# Designing a minibinder against a Halorubrum DUF555 domain-containing protein

Target, a DUF555 domain-containing protein from Halorubrum: MTASGHGEEETWFEVQLSVPWVVAGTTGVQDVINIAVSEVGKRVNQTSARYSEIVVQDVACPSCGYEYEAALSTTDFALVVLTVLAQFQASSTEGASRIAKRELGVRMKDIPLTVLGVRRATPTPESKKPELESTSEK

Starting minibinder: DVYMKLSFHFDEDKPLQRIDLLILPNGIIKVVEVYKDENGNLKEKEVGEYSLEDIYKKGQALYREIIKKQGQELDEIVDMEVQVFQ

The two are predicted to dock like this:
């Protein structure tokens, strides 16, 4: 990653957030998940994030150990807990967390947003093509 | 049937340690407070219930209303845990 010695330099951080979302109406679980992802995705796209991934959170049942998608659909409503991974530009992990909560919070002001983690975004291997071409050949 | 529990945790210095939302298969949401009593023991108290009509009317504002009804603000939540049960 960058090793610049400039103290005020900003870089990209991946912020992981937990987002509980309510979907009204009668529909199947997969449709509920698609709606929730779409609605949250629209709001993430209005932020300064450059990349995002939105998935249903997987959780293990505490008593039996089965893993479930955190999505419960009844005949009249559903609740889905999403994990949002979004990249924000900041000068520190703490700054990235504050920016993410602020920008998403104003767009989801009724939602209890929780930051699960923050890490520096790493460049993909494709940004270092010359080092990778030595492994070619079949 | 499967049900879901959302747990909103507050600062450990507060008497109110968390608020649990039990989302039941029949569409009822039960609200449970978990607090420390005077002896430091954790106690649970069911403090509310929301019907399908409430959820339909309130949508996402449901979370803010539940939290504020218990004297807290959304930004006081320090962690959220989700559990799913069979």
């Amino acid at each position: 990653m960058t090793a610049s010695g400039h103290g005020e330099e900003e870089t990209w951080f991946e912020v992981q957030l937990s987002v509980p979302w309510v979907v009204a109406g009668t529909t199947g679980v997969q449709d509920v998940i698609n709606i929730a992802v779409s609605e949250v995705g629209k709001r993430v796209n209005q932020t300064s994030a450059r990349y995002s991934e939105i998935v249903v959170q997987d959780v293990a049942c505490p008593s039996c150990g089965y893993e479930y998608e955190a999505a419960l659909s009844t005949t009249d409503f559903a609740l889905v807990v999403l994990t949002v991974l979004a990249q924000f530009q900041a000068s520190s992990t703490e700054g990235a967390s504050r920016i993410a909560k602020r920008e998403l919070g104003v767009r989801m002001k009724d939602i209890p947003l929780t930051v699960l983690g923050v890490r520096r975004a790493t460049p993909t291997p494709e940004s270092k093509k010359p080092e990778l071409e030595s492994t070619s050949e079949k | 049937d499967v049900y879901m529990k959302l747990s909103f945790h507050f600062d450990e210095d507060k008497p109110l340690q968390r608020i649990d939302l039990l989302i039941l298969p029949n569409g009822i949401i039960k609200v449970v407070e978990v607090y420390k009593d005077e002896n430091g023991n954790l106690k649970e108290k069911e403090v509310g219930e929301y019907s399908l009509e409430d959820i339909y009317k309130k949508g996402q504002a449901l979370y803010r209303e539940i939290i504020k009804k218990q004297g807290q603000e959304l930004d006081e939540i320090v962690d959220m845990e989700v559990q799913v049960f069979q």

All structures and binding effects described here come from computer prediction, not laboratory measurement.

## Design 1

Problem: The first parent, meaning the best design so far, is the starting binder. Its Ile29 (strand 3) has no steady target contact, and Phe85 (strand 5) rests on target Pro62. Does changing Ile29 to Val and Phe85 to Leu sacrifice predicted binding strength?

Solution: Yes, heavily, so the parent stays. The binder can no longer be placed reliably. Losing an aromatic ring against proline may matter, as may trimming Ile29 within the fold.

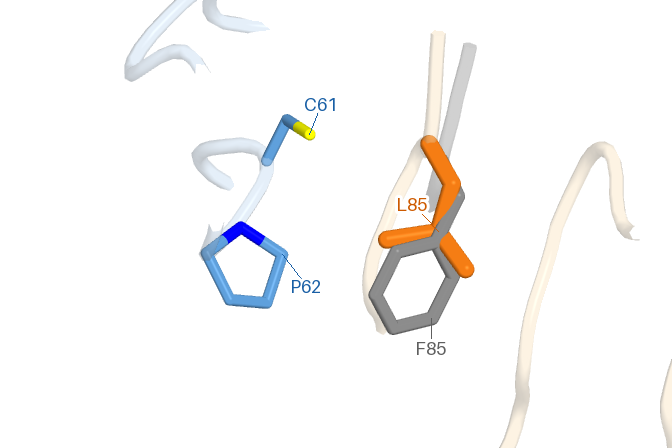
Phe85 to Leu beside target Cys61 and Pro62, with the old side chain gray, the new orange and target residues blue. These views use one predicted model apiece and draw its polar contacts as dashes; a bond that most other predictions lack is treated as absent in the text.

## Design 2

Problem: Binder Gly27 (strand 3) grazes target Thr74 and Phe77. Loop residue Gln60 contacts target Trp21, Val22 and Ile111, hydrogen-bonding to the Val22 backbone. How do Gly27 to Lys and Gln60 to Ile affect predicted binding?

Solution: It is essentially unaltered, and the parent remains. Lys27 meets target Thr74 and hydrogen-bonds to Thr75. Ile60 contacts target Lys109 and Ile111, with backbone hydrogen bonds to Lys109 and Asp110. Binder Met4 and Tyr63 lose some packing, so gains and losses may cancel.

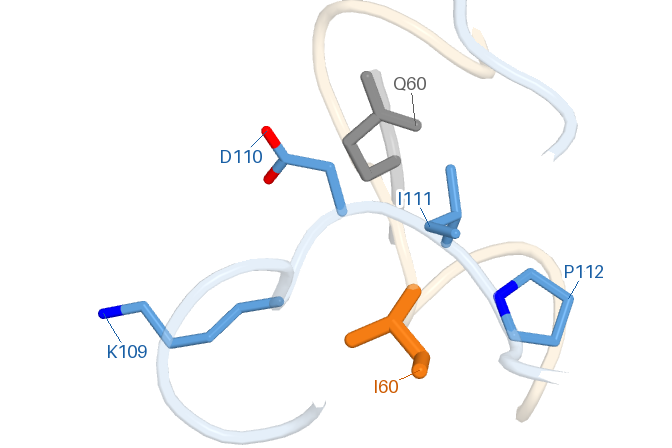
Gln60 to Ile beside target Lys109, Asp110, Ile111 and Pro112.

## Design 3

Problem: Binder His9 (strand 1) and Pro15 (loop) lack steady target contacts, while Val84 (strand 5) lies against target Val59 and Tyr68. With His9 to Tyr, Pro15 to Glu and Val84 to Ile as the only differences, would predicted binding remain the same?

Solution: Yes, roughly, and the parent is retained. Tyr9 and Glu15 stay off the interface. Ile84 keeps valine's partners, consistent with their similar branched, hydrophobic shapes.

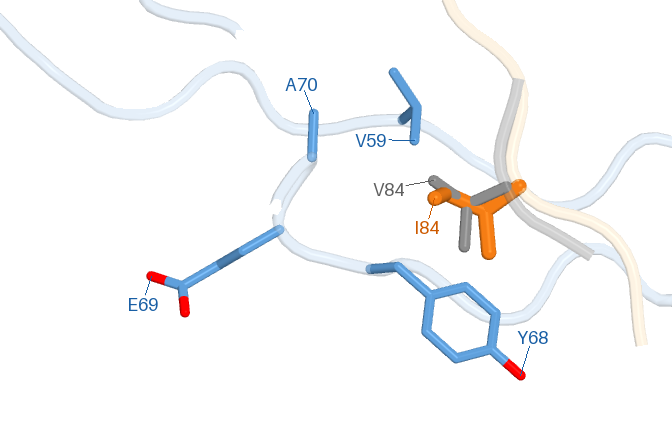
Val84 to Ile beside target Val59, Tyr68 and Ala70.

## Design 4

Problem: In the binder's loops, Pro15 has no steady target contact and Gly59 brushes target Val22. Is predicted binding worse or better with Pro15 to Glu and Gly59 to Asn?

Solution: Better, and this becomes the parent. Neither new residue holds a steady contact, and binder Val82 loses target Gln57, so the contacts do not explain the gain. Glu15 also appears in the neutral design 3, which hints at Asn59 without isolating it.

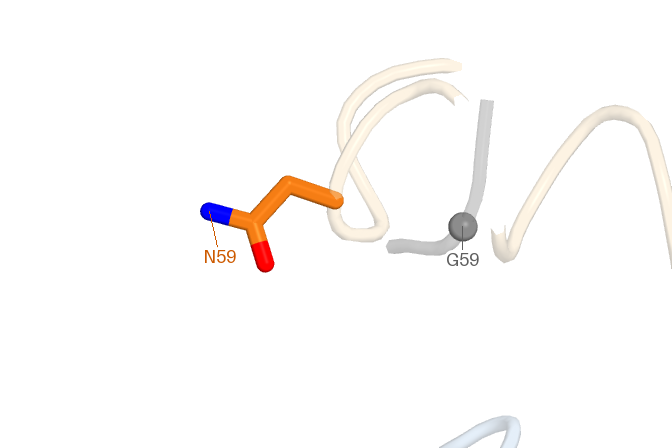
Gly59 to Asn, with no target residue near enough to draw.

## Design 5

Problem: Binder Tyr63 (helix 2) sits against target Pro20, Ile111 and Pro112, and Leu74 (loop) against target Asp110 and Pro112. Do Tyr63 to Lys and Leu74 to Arg cost predicted strength?

Solution: Yes, a great deal, and both are discarded. No dependable binding position emerges. Flexible, charged side chains probably suit this largely nonpolar patch poorly, despite the nearby aspartate.

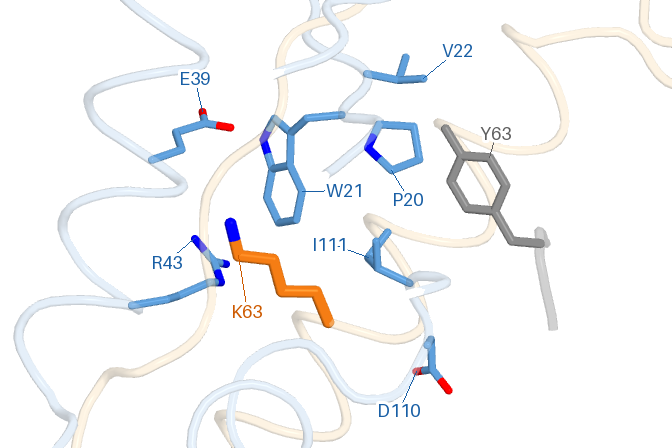
Tyr63 to Lys near target Pro20, Val22, Asp110 and Ile111.

## Design 6

Problem: Binder Tyr56 (helix 1) covers target Val22, Val23, Ala24 and Phe77. Arg64 (helix 2) forms a salt bridge with target Asp110, and Val82 (strand 5) touches target Val59 and Val81. How would you characterise the predicted effect of Tyr56 to Lys, Arg64 to Asn and Val82 to Arg?

Solution: Strongly unfavourable, so the parent stands. The model finds no convincing complex. Removing the salt bridge and putting charges on hydrophobic patches could each contribute.

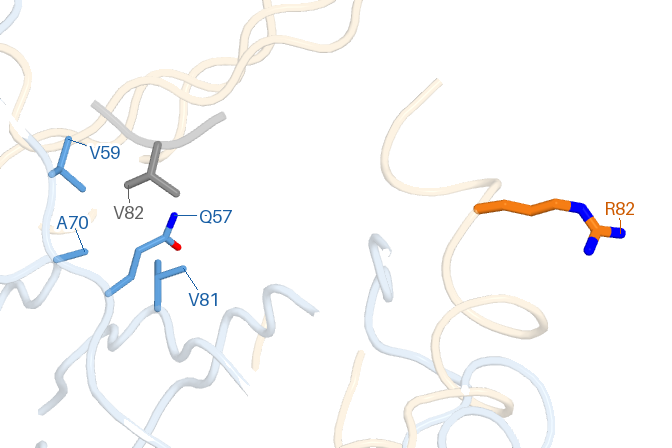
Val82 to Arg near target Gln57, Val59, Ala70 and Val81.

## Design 7

Problem: Binder Ala61 (helix 2) touches target Asp110, while Lys68 (helix 2) and Glu76 (loop) have no steady target partners. Would predicted binding stay level with Ala61 to Lys, Lys68 to Arg and Glu76 to Asp?

Solution: No, it would increase, and all three enter the new parent. Lys61 lies against target Lys109, while Arg68 and Asp76 remain off the interface. Lysine's long hydrocarbon stem may add packing, but no replacement can be credited alone.

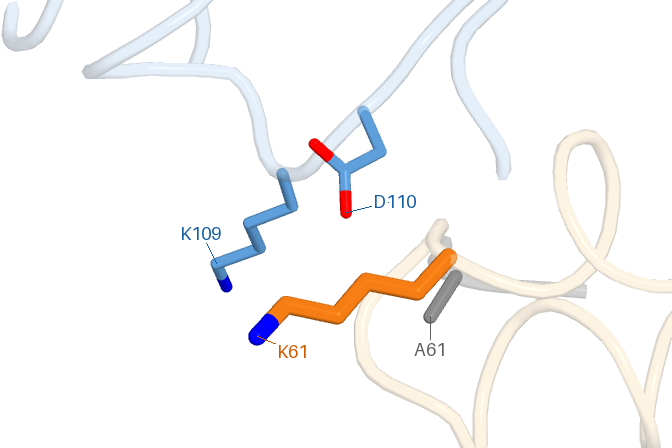
Ala61 to Lys beside target Lys109 and Asp110.

## Design 8

Problem: Binder Leu6 (strand 1) lightly touches target Pro20, Leu79 and Val81. In this parent, loop residue Asn59 contacts target Lys109. Is modelled binding worse or better with Leu6 to Asp and Asn59 to Asp?

Solution: Far worse, and neither is kept. The binder's placement becomes uncertain. Asp59 could in principle pair with the lysine, but burying Asp6 among nonpolar groups is probably costly.

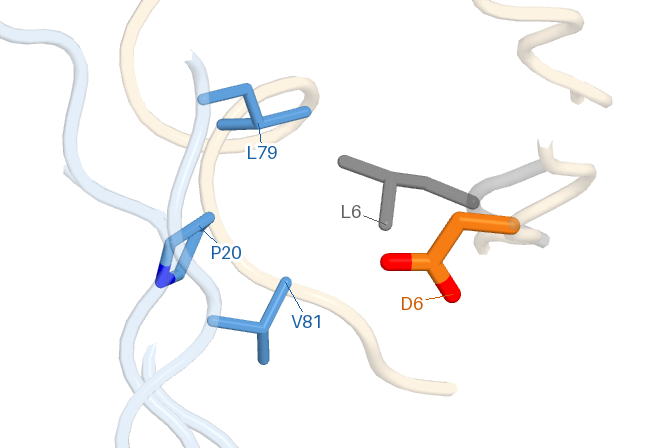
Leu6 to Asp near target Pro20, Leu79 and Val81.

## Design 9

Problem: Binder Leu24 (strand 2) skims target Leu72, Glu53 (helix 1) leans on target Phe77, and Val84 contacts target Val59, Tyr68 and Ala70. Do Leu24 to Val, Glu53 to Asp and Val84 to Glu sacrifice predicted strength?

Solution: Yes, severely, so the parent continues. The binder shifts, none of the new residues holds a steady contact, and binder Leu52 and Met80 lose packing. A charge in valine's hydrophobic site is one plausible cause, and the shorter side chains are another.

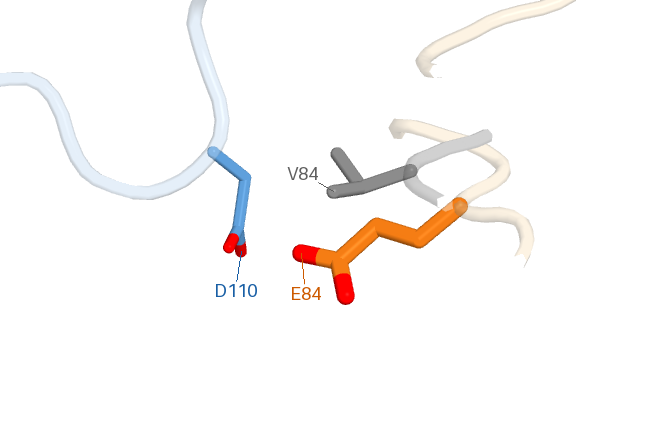
Val84 to Glu in the shifted arrangement, near target Asp110.

## Design 10

Problem: Binder Val2 (loop) and Leu24 each make only glancing contact with target Leu72. What is the predicted effect of Val2 to Asp and Leu24 to Val?

Solution: Binding is expected to suffer greatly, and both are dropped. Asp2 and Val24 still graze target Leu72, with Val24 also near Thr74, but the binder moves and its Leu52 leaves target Leu79. Both designs carrying Val24 shift, so Leu24 may support the binder's shape.

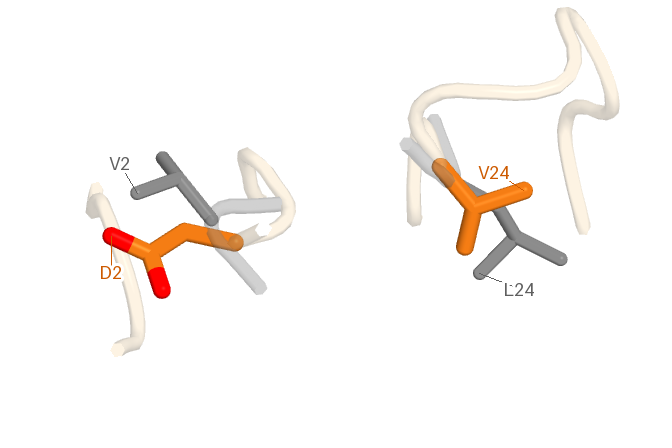
Val2 to Asp and Leu24 to Val, with no target residue within drawing range.

## Design 11

Problem: Binder Tyr3 (strand 1) brushes target Leu72, and Glu53 rests on target Phe77. If only Tyr3 to Leu and Glu53 to Met distinguished a design from the parent, would predicted binding match?

Solution: No, it would decrease, so the parent holds. Leu3 settles against target Leu72 and Met53 keeps Phe77, but binder Phe85 loses target Pro62. Local packing may come at the expense of the fit elsewhere.

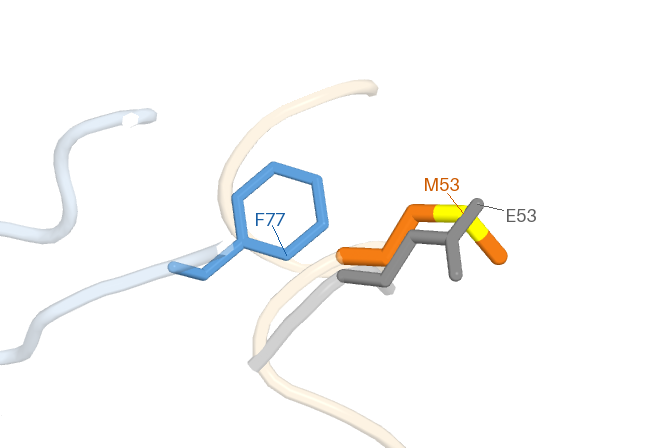
Glu53 to Met beside target Phe77.

## Design 12

Problem: Binder Ile23 (strand 2) contacts target Leu72 and Leu79. Tyr63 covers target Pro20, Ile111 and Pro112, and Val84 meets target Val59, Tyr68 and Ala70. Is predicted binding worse or better with Ile23 to Leu, Tyr63 to Gly and Val84 to Ile?

Solution: Much worse, leaving the parent in place. No trustworthy docking is found. Design 3 tolerates Ile84, so suspicion falls on the others, especially Gly63, which removes the ring and tends to destabilise helices.

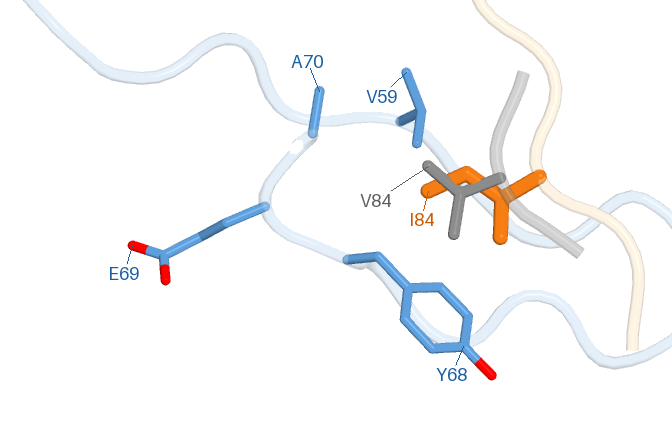
Val84 to Ile near target Val59, Tyr68 and Ala70.

## Design 13

Problem: Binder Gln60 hydrogen-bonds to the target's Val22 backbone and touches Trp21, Lys109 and Ile111. Tyr63 and Val84 sit as just described. Do Gln60 to Pro, Tyr63 to Phe and Val84 to Ile give up predicted strength?

Solution: Yes, and the parent is kept. Pro60 retains only target Ile111, Phe63 loses target Pro20, and Ile84 keeps its partners. Binder Met4 and Gln83 lose packing, although Tyr3 gains some. Unlike Ile60 earlier, proline cannot donate a backbone hydrogen bond, which may contribute.

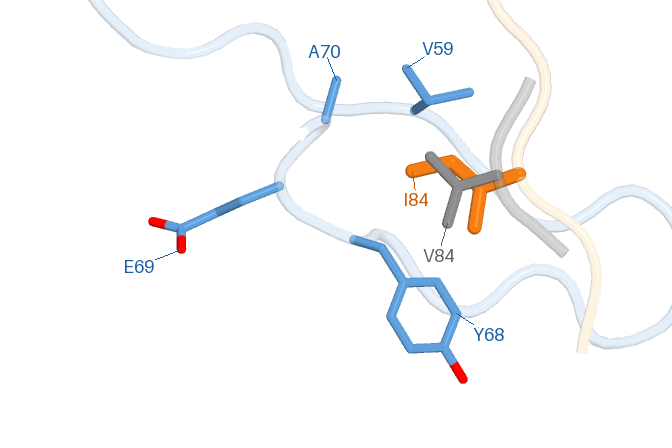
Val84 to Ile with target Val59, Tyr68, Glu69 and Ala70.

## Design 14

Problem: Binder Tyr56 spans target Val22, Val23, Ala24 and Phe77, while Val82 meets target Val59 and Val81. How would you characterise predicted binding after Tyr56 to Leu and Val82 to Thr?

Solution: It suffers, and neither replacement is adopted. Both keep their partners, and Thr82 adds a hydrogen bond to target Gln57, so the contacts alone do not explain the decline. Leucine may cover less surface, or threonine may be too polar here.

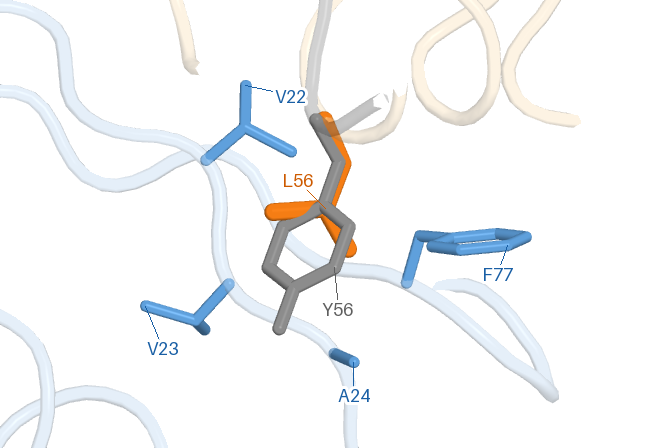
Tyr56 to Leu beside target Val22, Val23, Ala24 and Phe77.

## Design 15

Problem: Binder Met4 (strand 1) reaches target Ala70, Ala71, Leu72 and Leu79, and Phe85 rests on target Pro62. Would predicted binding be unchanged by Met4 to Thr and Phe85 to Leu?

Solution: No, it would fall sharply, and the parent stays. Thr4 only grazes the target leucines. Leu85 keeps target Pro62, but binder Gln83 loses it. Threonine seems too short for methionine's site, though Leu85, shared with design 1, may also be responsible.

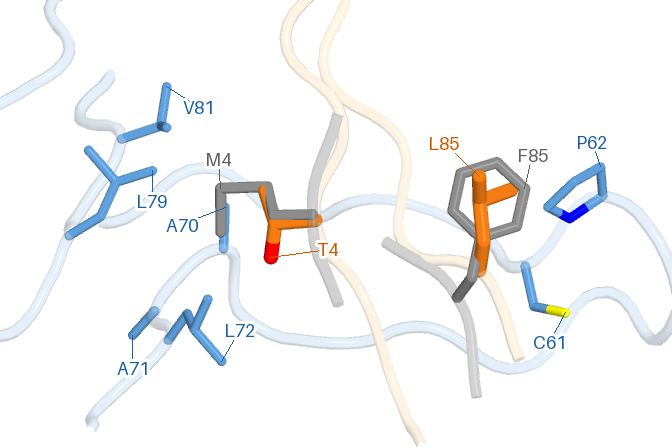
Met4 to Thr and Phe85 to Leu near target Pro62, Ala70, Ala71, Leu72 and Leu79.

## Design 16

Problem: Binder Leu74 contacts target Asp110 and Pro112, while Asp79 (strand 5) skims target Thr114. Is predicted binding worse or better with Leu74 to Ile and Asp79 to Thr?

Solution: Neither; it is about the same, and the parent remains. Ile74 lies on target Ile111 and Pro112, and Thr79 brushes target Thr114 and Leu116. Similar hydrophobic bulk probably suffices at position 74.

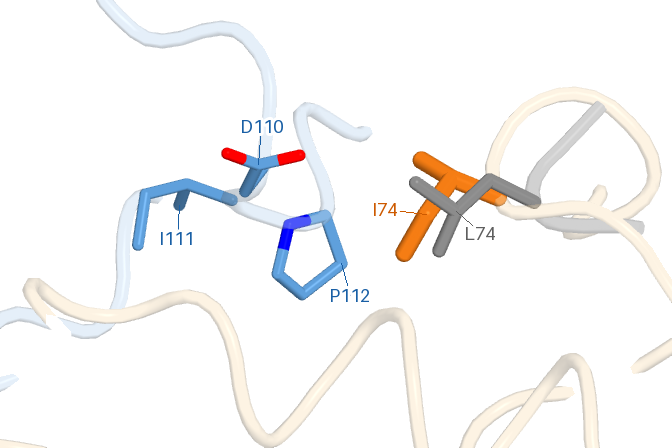
Leu74 to Ile beside target Asp110, Ile111 and Pro112.

## Design 17

Problem: Binder Leu6 grazes target Pro20, Leu79 and Val81, and Asn26 (loop) grazes target Thr74. Do Leu6 to Tyr and Asn26 to Asp sacrifice predicted strength?

Solution: Yes, substantially, and both are set aside. The model cannot settle on a complex. Together with design 8, this suggests that position 6 accepts neither charge nor extra bulk, although each test includes another replacement.

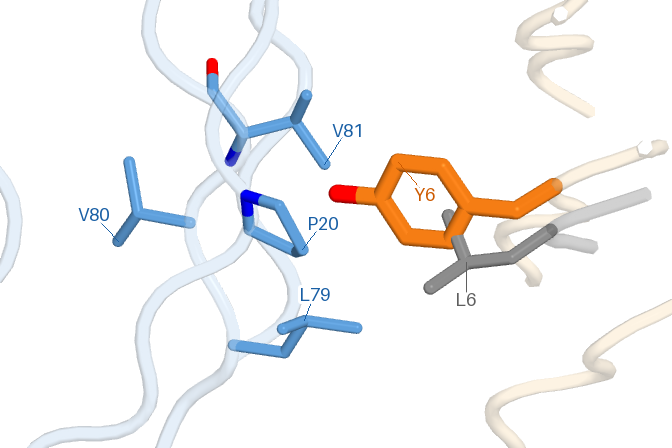
Leu6 to Tyr near target Pro20, Leu79 and Val81.

## Design 18

Problem: Binder Leu52 (helix 1) nestles against target Val22, Phe77, Ala78 and Leu79, and Phe85 against target Pro62. What do Leu52 to Phe and Phe85 to Met do to predicted binding?

Solution: They weaken it, so the parent stands. Phe52 gains target Leu72 and Thr74 but loses Val22. Met85 has no steady contact, and binder Met4, Met80 and Gln83 lose packing. The larger ring may displace neighbours while strand 5 loosens.

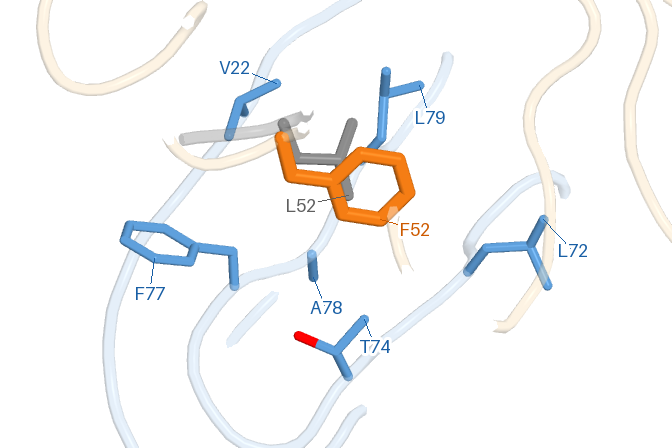
Leu52 to Phe among target Val22, Leu72, Thr74, Phe77, Ala78 and Leu79.

## Design 19

Problem: Binder Val2 brushes target Leu72, and Phe8 (strand 1) sits on target Pro112. Would predicted binding hold steady with Val2 to Phe and Phe8 to Gly?

Solution: No, it would drop steeply, and neither is carried forward. No reliable placement remains. Glycine removes the ring facing the proline and may weaken the strand, though Phe2 could also interfere.

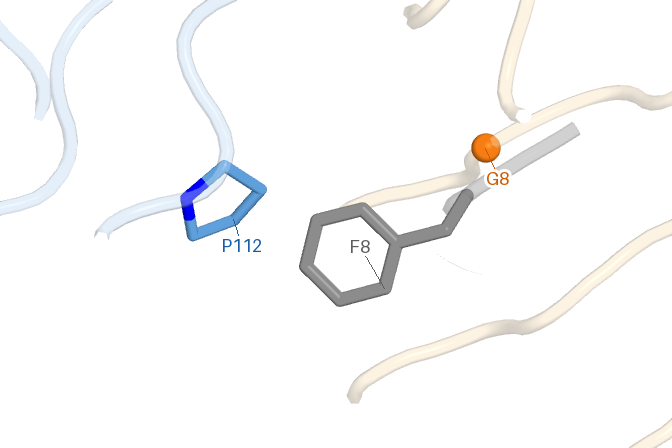
Phe8 to Gly near target Pro112.

## What the predictions favour

Design 7 is the best overall, with a confidently modelled interface and far better predicted binding than the start. It carries Pro15 to Glu, Gly59 to Asn, Ala61 to Lys, Lys68 to Arg and Glu76 to Asp.

Final sequence: DVYMKLSFHFDEDKELQRIDLLILPNGIIKVVEVYKDENGNLKEKEVGEYSLEDIYKKNQKLYREIIRKQGQELDDIVDMEVQVFQ

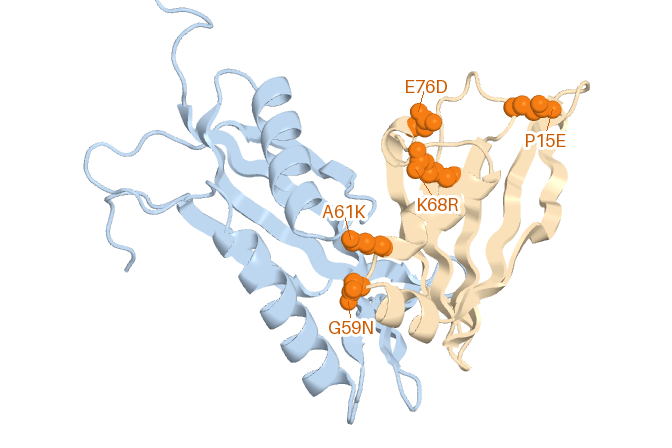
The final complex, with the target pale blue, the binder pale orange and side chains that differ from the start as orange spheres.

Because replacements always come in groups, preferences at single positions are inferences. The predictions favour a mainly hydrophobic binder face: long Met4 and branched Ile23 against target Leu72 and Leu79, with Leu52 and aromatic Tyr56 over target Val22 and Phe77. Around target Pro112 they favour rings at binder positions 8 and 63, and leucine or isoleucine at 74. Along strand 5, Met80 covers target Pro20, compact nonpolar residues at 82 and 84 meet target Val59, and Phe85 rests on target Pro62.

Polar binder residues complete the predicted interface. Gln60 hydrogen-bonds to the target's Val22 backbone, Gln86 to target Tyr68, and Arg64 pairs with target Asp110. Asn59 and Lys61, each introduced in an improving design, lie against target Lys109.

The predictions argue against putting charges on the hydrophobic patches, replacing interface rings with glycine, shortening Met4 or placing proline at 60. Binder Leu6 and Leu24 also appear worth preserving, however lightly they touch the target.